Scientist: The target is the FKBP-type 16 kDa peptidyl-prolyl cis-trans isomerase of Escherichia coli O6:H1.

Target sequence: SESVQSNSAVLVHFTLKLDDGTTAESTRNNGKPALFRLGDASLSEGLEQHLLGLKVGDKTTFSLEPDAAFGVPSPDLIQYFSRREFMDAGEPEIGAIMLFTAMDGSEMPGVIREINGDSITVDFNHPLAGQTVHFDIEVLEIDPALEA

Starting minibinder: PPPSREATLRSLLDARDRAGAFRNDPAARRRFAELEAILARLFGSPDAGAEAAARRRRAQRFIYDRLASMDEESEVENFLRFLRRWLFGPLFR

Predicted starting complex, target first:
């Protein structure tokens, strides 16, 4: 029978829950399925791995550990700035989110983690880093435009 | 215990909605609903500890202050798109 392959397009209903039971996203709220494309980098690798081999009509639940979801908190994303670098941005406050300009000109949110004298510690980790993500997925169609 | 020194994000969003700038505009309503959903994901069920709660309130303030400084609908749309990519980009690129 037909099954999800590494280059499949898969029409699904899904529900994504966080560790505290919060529904972070669900296609069932408005009844409109999502099209997941594998092999084009639009889905994380951890999510793709759980879709492989599923068949139309399958209902599955699984969890993605942080390294396959929003990331493991990384000390490499903790950066240290001087107060001089914040002189025109106003007084930083522990816990505040601020936008920083990256080398390519894009904006990067960072959280003020610590203020020690002239040193300000900023955390660029994803706010949900370290959380396990829980998926509930129902496969509706595989390659719905296959004959086209 | 004393009242919060700052309104919750829901209260702030309710105040903007009651002010009427976006009340009868379907696109504005959709944008606020999208913002509310993003904020709910950031601040889900209550967490333990006062530090986590304070961090959550500061994230709410960050988002609201950015929206309050915007004069054009395209700026709001771009910011909402930015927040969605920031929040869900690791799963849905």
């Amino acid at each position: 029978s037909e099954s999800v392959q590494s280059n499949s397009a898969v029409l699904v209903h899904f529900t994504l829950k966080l560790d505290d039971g919060t529904t972070a996203e669900s296609t069932r709220n408005n009844g409109k399925p999502a099209l997941f494309r594998l092999g084009d980098a639009s889905l994380s690798e951890g999510l793709e791995q759980h879709l492989l081999g599923l068949k139309v009509g399958d209902k599955t639940t699984f969890s993605l550990e942080p390294d396959a979801a929003f990331g493991v908190p990384s000390p490499d994303l903790i950066q240290y700035f001087s107060r001089r670098e914040f002189m025109d941005a106003g007084e930083p406050e522990i816990g505040a989110i601020m936008l920083f300009t990256a080398m390519d000109g894009s904006e990067m949110p960072g959280v003020i983690r610590e203020i020690n004298g002239d040193s300000i510690t900023v955390d660029f980790n994803h706010p949900l880093a370290g959380q396990t993500v829980h998926f509930d997925i129902e496969v509706l169609e595989i390659d719905p435009a296959l004959e086209a | 215990p004393p009242p919060s020194r700052e309104a919750t994000l829901r209260s702030l969003l309710d105040a903007r909605d009651r002010a009427g700038a976006f009340r009868n505009d379907p696109a504005a309503r959709r944008r606020f609903a999208e913002l509310e959903a993003i904020l709910a994901r950031l601040f889900g069920s209550p967490d333990a500890g006062a530090e986590a709660a304070a961090r959550r309130r500061r994230a709410q303030r960050f988002i609201y202050d950015r929206l309050a400084s915007m004069d054009e609908e395209s700026e709001v749309e771009n910011f909402l798109r930015f927040l969605r990519r920031w929040l869900f980009g690791p799963l849905f690129r």

Colleague: All structures and binding effects here are computed, and only experiments could confirm them.

Scientist: What does P26E/F62R/F92L do to the binder?

Colleague: It ranks far worse, and the binder can no longer be placed reliably. P26 in helix 2 has no steady contact, but F62 in helix 3 rests on target I97 and L99, and F92 in the tail fills a pocket of target F14, F36, L43, L47 and F135. Charging one hydrophobic contact and shrinking another could both hurt.

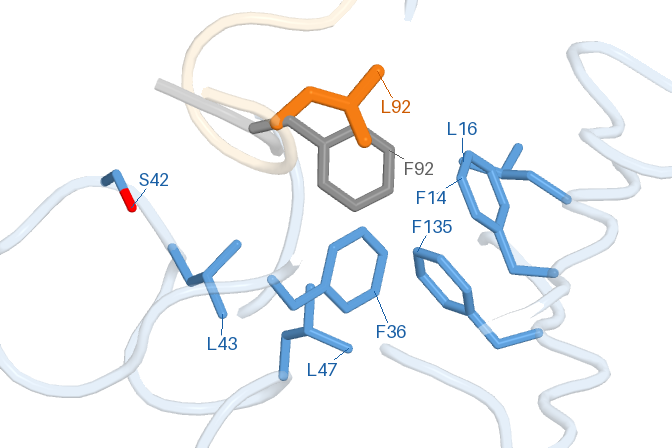
F92L, with the old side chain gray, the new one orange, and target residues including F14, F36 and F135 blue. Here and below, any dashes link polar atoms that lie close in one sampled model; the discussion ignores those that don't recur across predictions.

Scientist: And P3A/W86R/F92I, again from the start?

Colleague: That is a large predicted loss, with an uncertain binding position. P3, near the N terminus, has no lasting partner, whereas W86 in helix 4 lies against target P109 and P127. Aromatic rings suit proline surfaces, so losing this one along with the F92 ring is a plausible cause.

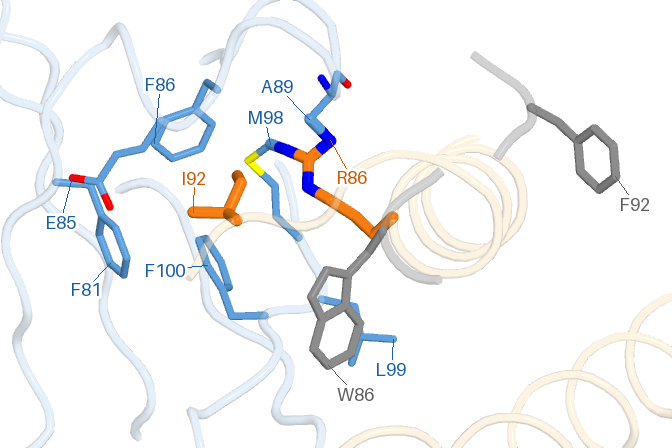
F92I and W86R, with the old binder overlaid on the new pose, near target F81, F86, L99 and F100.

Scientist: What about R41A in helix 2 with A54E/R58A in helix 3?

Colleague: This design ranks far better and becomes the parent sequence. Binder position 41 gives up a salt bridge to target E25 and a hydrogen bond to the A24 backbone. Where R58 bonded to the backbone of target I94, A58 nestles against target I97 and V111, while E54 grazes target R113.

Binder E51 gains a backbone hydrogen bond to target R113 and R55 a salt bridge to target D123, although R66 loses its bridge to target E107. Smaller side chains may let helix 3 settle better, but no single mutation can take the credit.

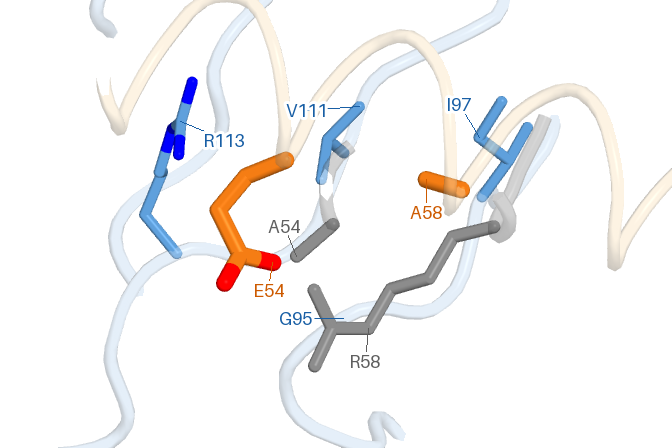
R58A and A54E, with the old binder overlaid on the new pose, beside target G95, I97, V111 and R113.

Scientist: How does R10E/E34S/L80D compare with that parent?

Colleague: It ranks about the same and is not kept. These positions, in helices 1, 2 and 4, make no steady target contact before or after, which may explain why changes of charge are tolerated.

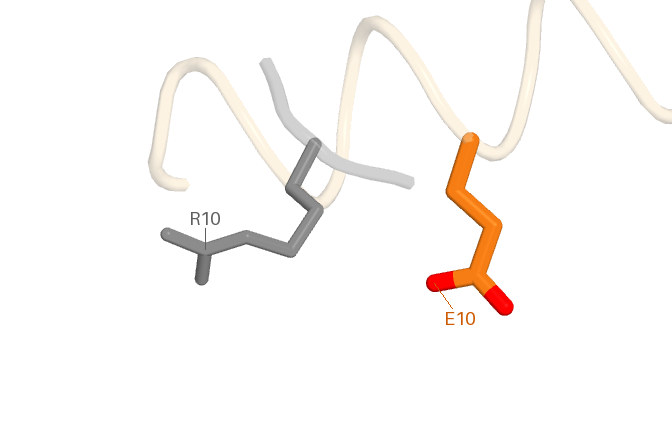
R10E, with the old binder overlaid on the new pose and no target residue near enough to draw.

Scientist: What happens with G44H/S45M/R93M?

Colleague: The ranking is essentially unchanged, so the parent sequence stays. At the end of helix 2 and in the following loop, light contacts firm up: H44 meets target T22, and M45 target L128 and Q131. In the tail, M93 retains the backbone-to-backbone hydrogen bond with target S42, which needs no arginine side chain.

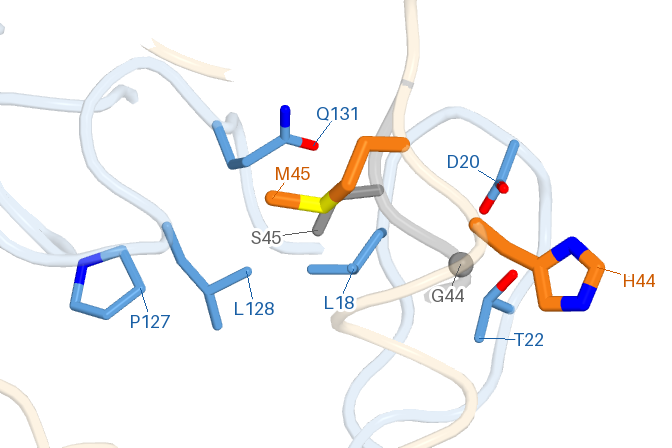
S45M and G44H near target T22, L128 and Q131.

Scientist: And S45A alone?

Colleague: It comes out level and is set aside. The serine skims target L18, D20, L128 and Q131, while alanine sits against Q131. The hydroxyl appears dispensable.

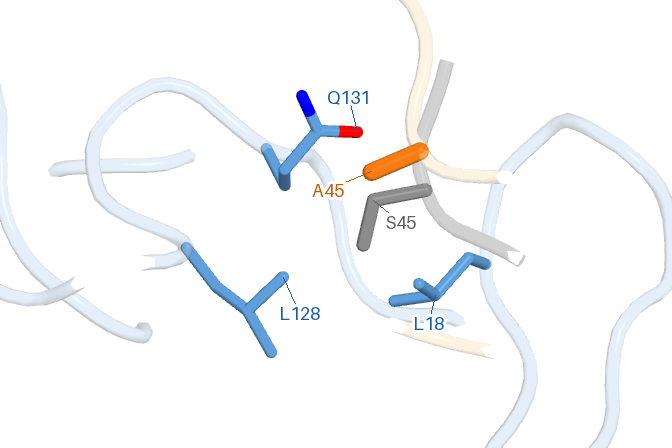
S45A beside target L18, L128 and Q131.

Scientist: How does S45H/E51W/F82H fare?

Colleague: It is predicted to destabilize the complex greatly, leaving no dependable pose. Besides enlarging loop residue 45, it replaces helix 3's acid beside target R113 with a bulky ring. It also puts a polar histidine in helix 4 where F82 covers target L99 and P109. Either mismatch could contribute.

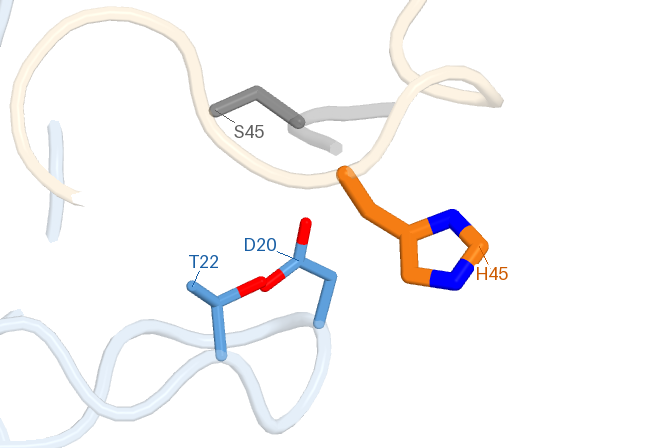
S45H, with the old binder overlaid on the new pose, near target D20 and T22.

Scientist: What does W86F do by itself?

Colleague: It ranks far worse. Phenylalanine still touches target I97, P109 and P127 and keeps the backbone hydrogen bond to H126. However, the binder shifts, losing the E51 bond to target R113 and the R55 bridge to target D123. I infer that the larger tryptophan ring holds the binder where those polar pairs can form.

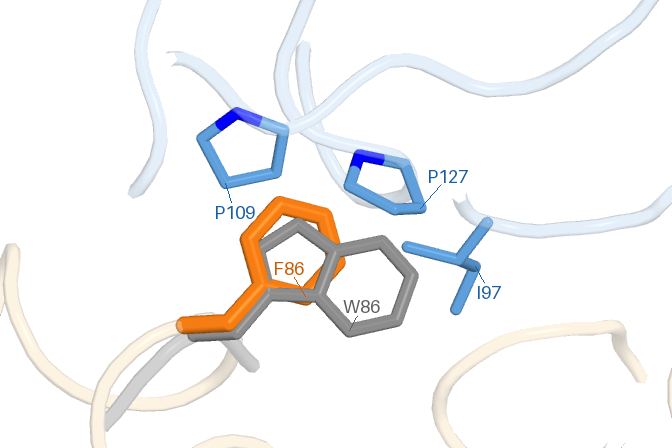
W86F against target I97, P109 and P127.

Scientist: What about A41R/R55E/A58R?

Colleague: The result is a large predicted loss. R41 bonds to the backbone of target T23, E55 pairs with target R113 in place of D123, and R58 leaves target I97 and V111 for a bridge to E93. The binder moves, and its E51 loses the bond to target R113. New salt bridges apparently cannot make up for the old fit.

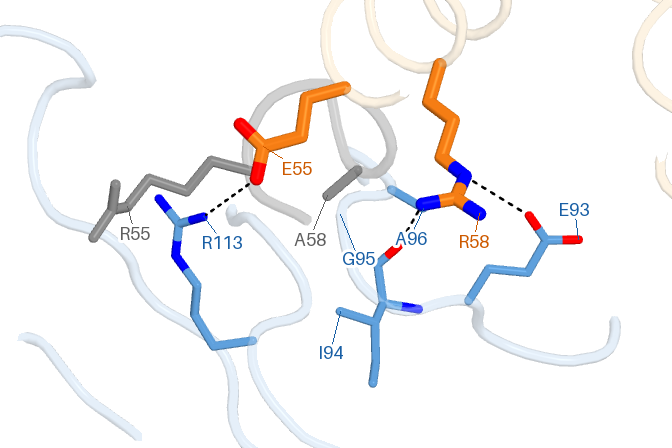
R55E and A58R, with the old binder overlaid on the new pose, near target E93, I94 and R113.

Scientist: And A41R/E54G/F92I?

Colleague: It ranks far below the parent sequence. I92 still reaches target F14, F36 and L43 but misses L47 and F135, suggesting an underfilled pocket. R41 lies along target T22 to A24, and G54, a poor helix former, gives up a light touch on target R113. The binder's E51 hydrogen bond and R55 salt bridge also disappear, so the blame cannot be apportioned.

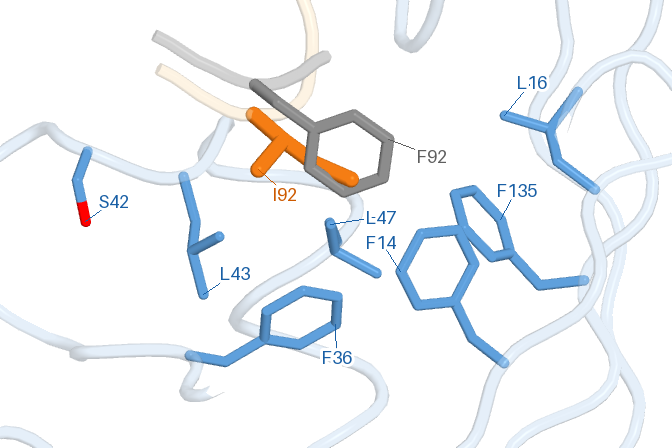
F92I among target F14, F36, L43, L47 and F135.

Scientist: What comes of A58R/S74A/F92I?

Colleague: A large predicted loss, with no trustworthy placement. S74 in helix 4 has no steady partner, so I suspect the other two mutations: a long charged side chain where A58 meets target I97 and V111, and a smaller one in the aromatic pocket.

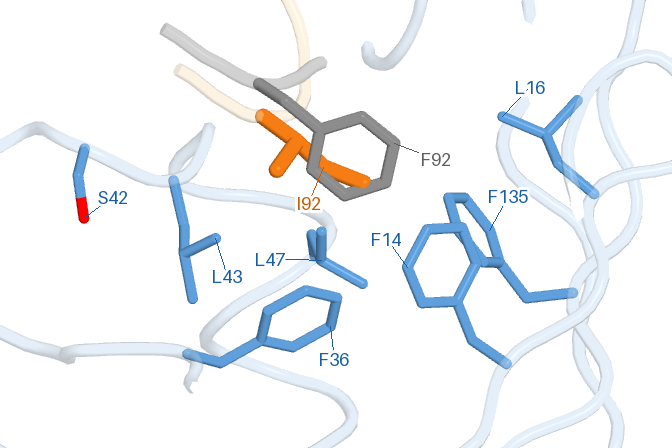
F92I with target F14, L16, F36 and F135.

Scientist: How about A41R/P46A/R61E?

Colleague: This design also ranks far worse. R41 bonds to the backbone of target T23, and loop residue 46 moves from target D19 to D20. In helix 3, R61E turns a salt bridge with target E93 into a like-charge pairing. That repulsion may add to the loss of the E51 and R55 links to target R113 and D123.

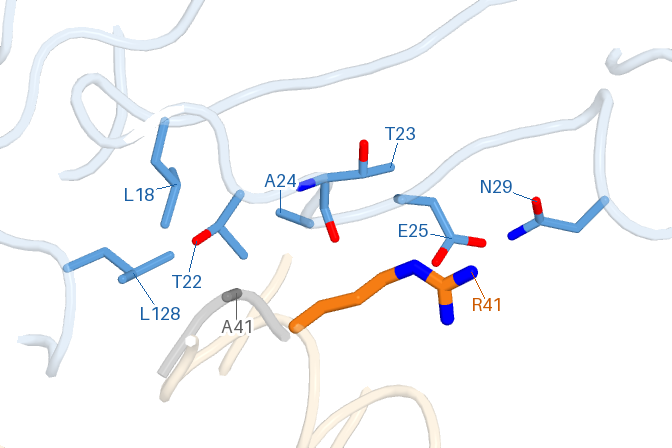
A41R beside target T22, T23, A24 and E25.

Scientist: What is the effect of S11A/S45A/L83A?

Colleague: It is a predicted gain and becomes the parent sequence. Positions 11 and 83, in helices 1 and 4, have no steady target contact either way. A45 only brushes target L18, L128 and Q131, and binder I38 picks up target L128. Since S45A alone was neutral, the contacts do not really explain the gain.

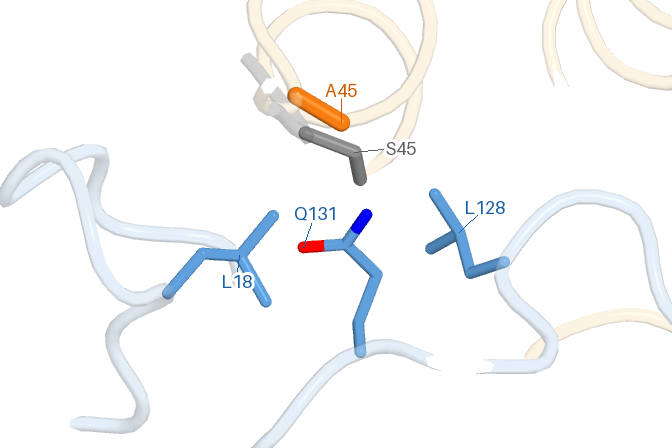
S45A near target L18, L128 and Q131.

Scientist: And E34S on this parent?

Colleague: It makes no appreciable difference and is not carried forward. Serine removes a helix 2 acid from beside target E25, but also loses the contact with it. Relieved repulsion and lost packing may cancel.

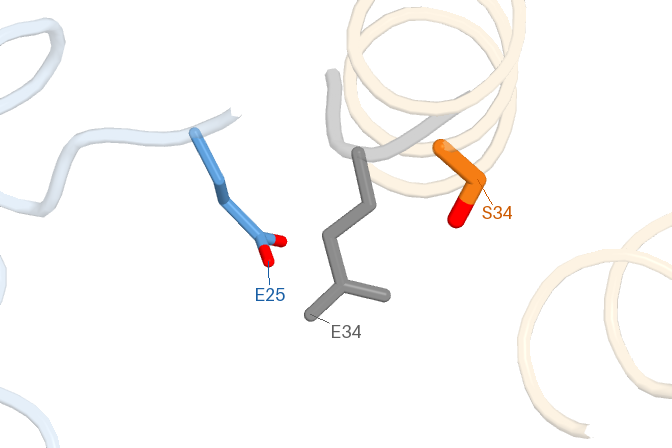
E34S and target E25.

Scientist: What does A37Q do?

Colleague: It ranks slightly better, making it the new parent sequence. This helix 2 residue touches target A24 and E25 both before and after. Elsewhere, binder R84 gains a salt bridge to target E25 and A45 settles onto target Q131, while I38 and L42 lose target L128. The small benefit may be indirect.

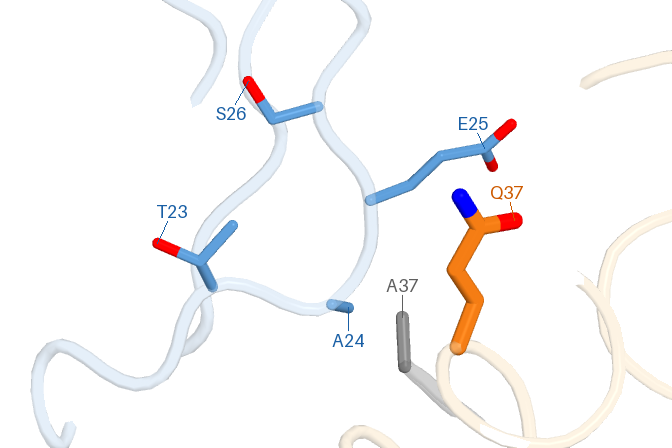
A37Q alongside target T23, A24, E25 and S26.

Scientist: How does Q37A/A41S/A45S compare?

Colleague: It ranks worse. S41 and S45 add hydrogen bonds with target A24 and D20, respectively. But A37 retains only target E25, binder P46 loses its backbone bond to target Q131, and the R84 bridge to target E25 goes. The added bonds seem not to repay those losses.

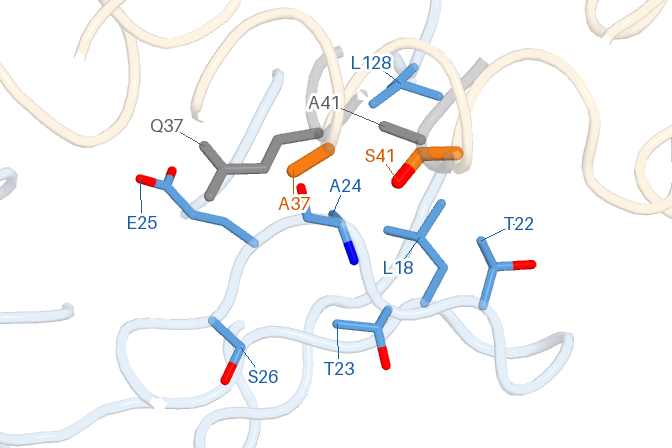
A41S and Q37A near target T23, A24 and E25.

Scientist: What about R55H?

Colleague: It is predicted to destabilize the complex substantially. Histidine contacts target V111, N125 and P127 and hydrogen-bonds to R113 and the N125 backbone. Yet the bridge to target D123 is gone, as is binder E51's bond to target R113. Arginine's reach and charge probably matter more, even with the target's positive R113 nearby.

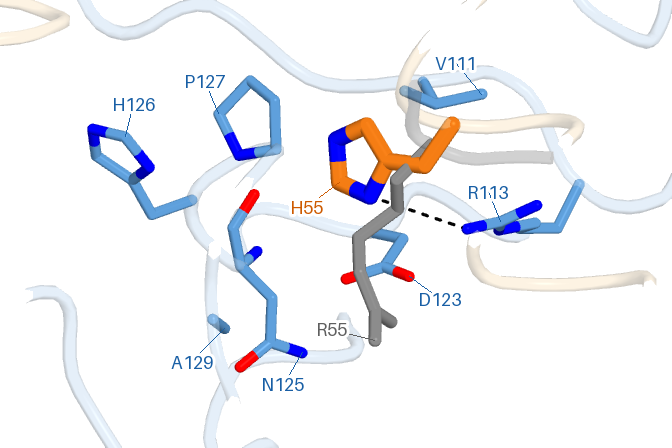
R55H among target V111, R113, D123, N125 and P127.

Scientist: And Q37A/A41R/A58R?

Colleague: It ranks far worse, and no reliable pose emerges. It shortens Q37 beside target A24 and E25, and restores both arginines where alanines lie close to the target. Crowding is plausible, though there are no dependable new contacts to confirm it.

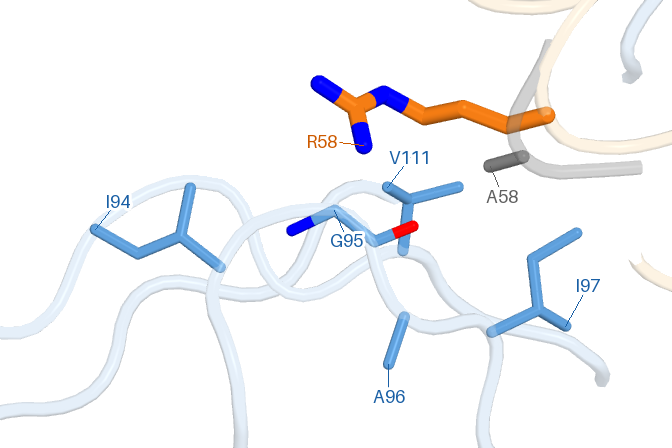
A58R near target I94, G95, A96, I97 and V111.

Scientist: Which design is best overall?

Colleague: The one carrying S11A/A37Q/R41A/S45A/A54E/R58A/L83A. It ranks far better than the start, and its interface is predicted with confidence.

Final sequence: PPPSREATLRALLDARDRAGAFRNDPAARRRFAELEQILAALFGAPDAGAEAAERRRAAQRFIYDRLASMDEESEVENFLRFARRWLFGPLFR

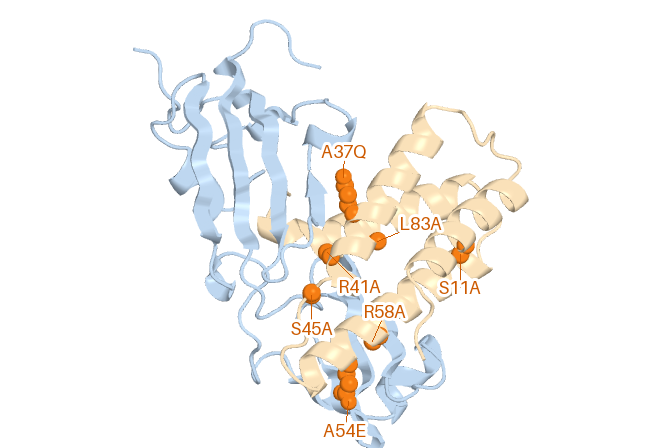
The final complex, with the target pale blue, the binder pale orange and side chains that differ from the start as orange spheres.

Scientist: So what does this target want from a binder?

Colleague: The predictions favor large hydrophobic side chains in helix 4 and the tail. Binder F92 fills the pocket around target F14, F36 and F135, L91 meets target A69 and F70, and W86 covers target I97, P109 and P127. Binder F62 and F82 share target L99, and backbone hydrogen bonds reach target S42, S44 and H126. Even phenylalanine is a poor substitute at 86, whereas the evidence for F62, F82 and F92 comes only from combined mutations.

In helix 3, they favor R55 paired with target D123, E51 and E54 beside target R113, and a small A58 against target I97 and V111. In helix 2, they favor alanine at 41 and, slightly, glutamine at 37. Binder positions 34, 44, 45 and 93 tolerate some change.

They argue against shrinking the aromatics or making them polar, replacing R55, or placing an acid opposite target E93. Every design restoring arginine at binder 41 or 58 also ranks far worse, though always alongside other mutations. Extra polar contacts appear to be a poor trade when they disturb the fit of helix 3.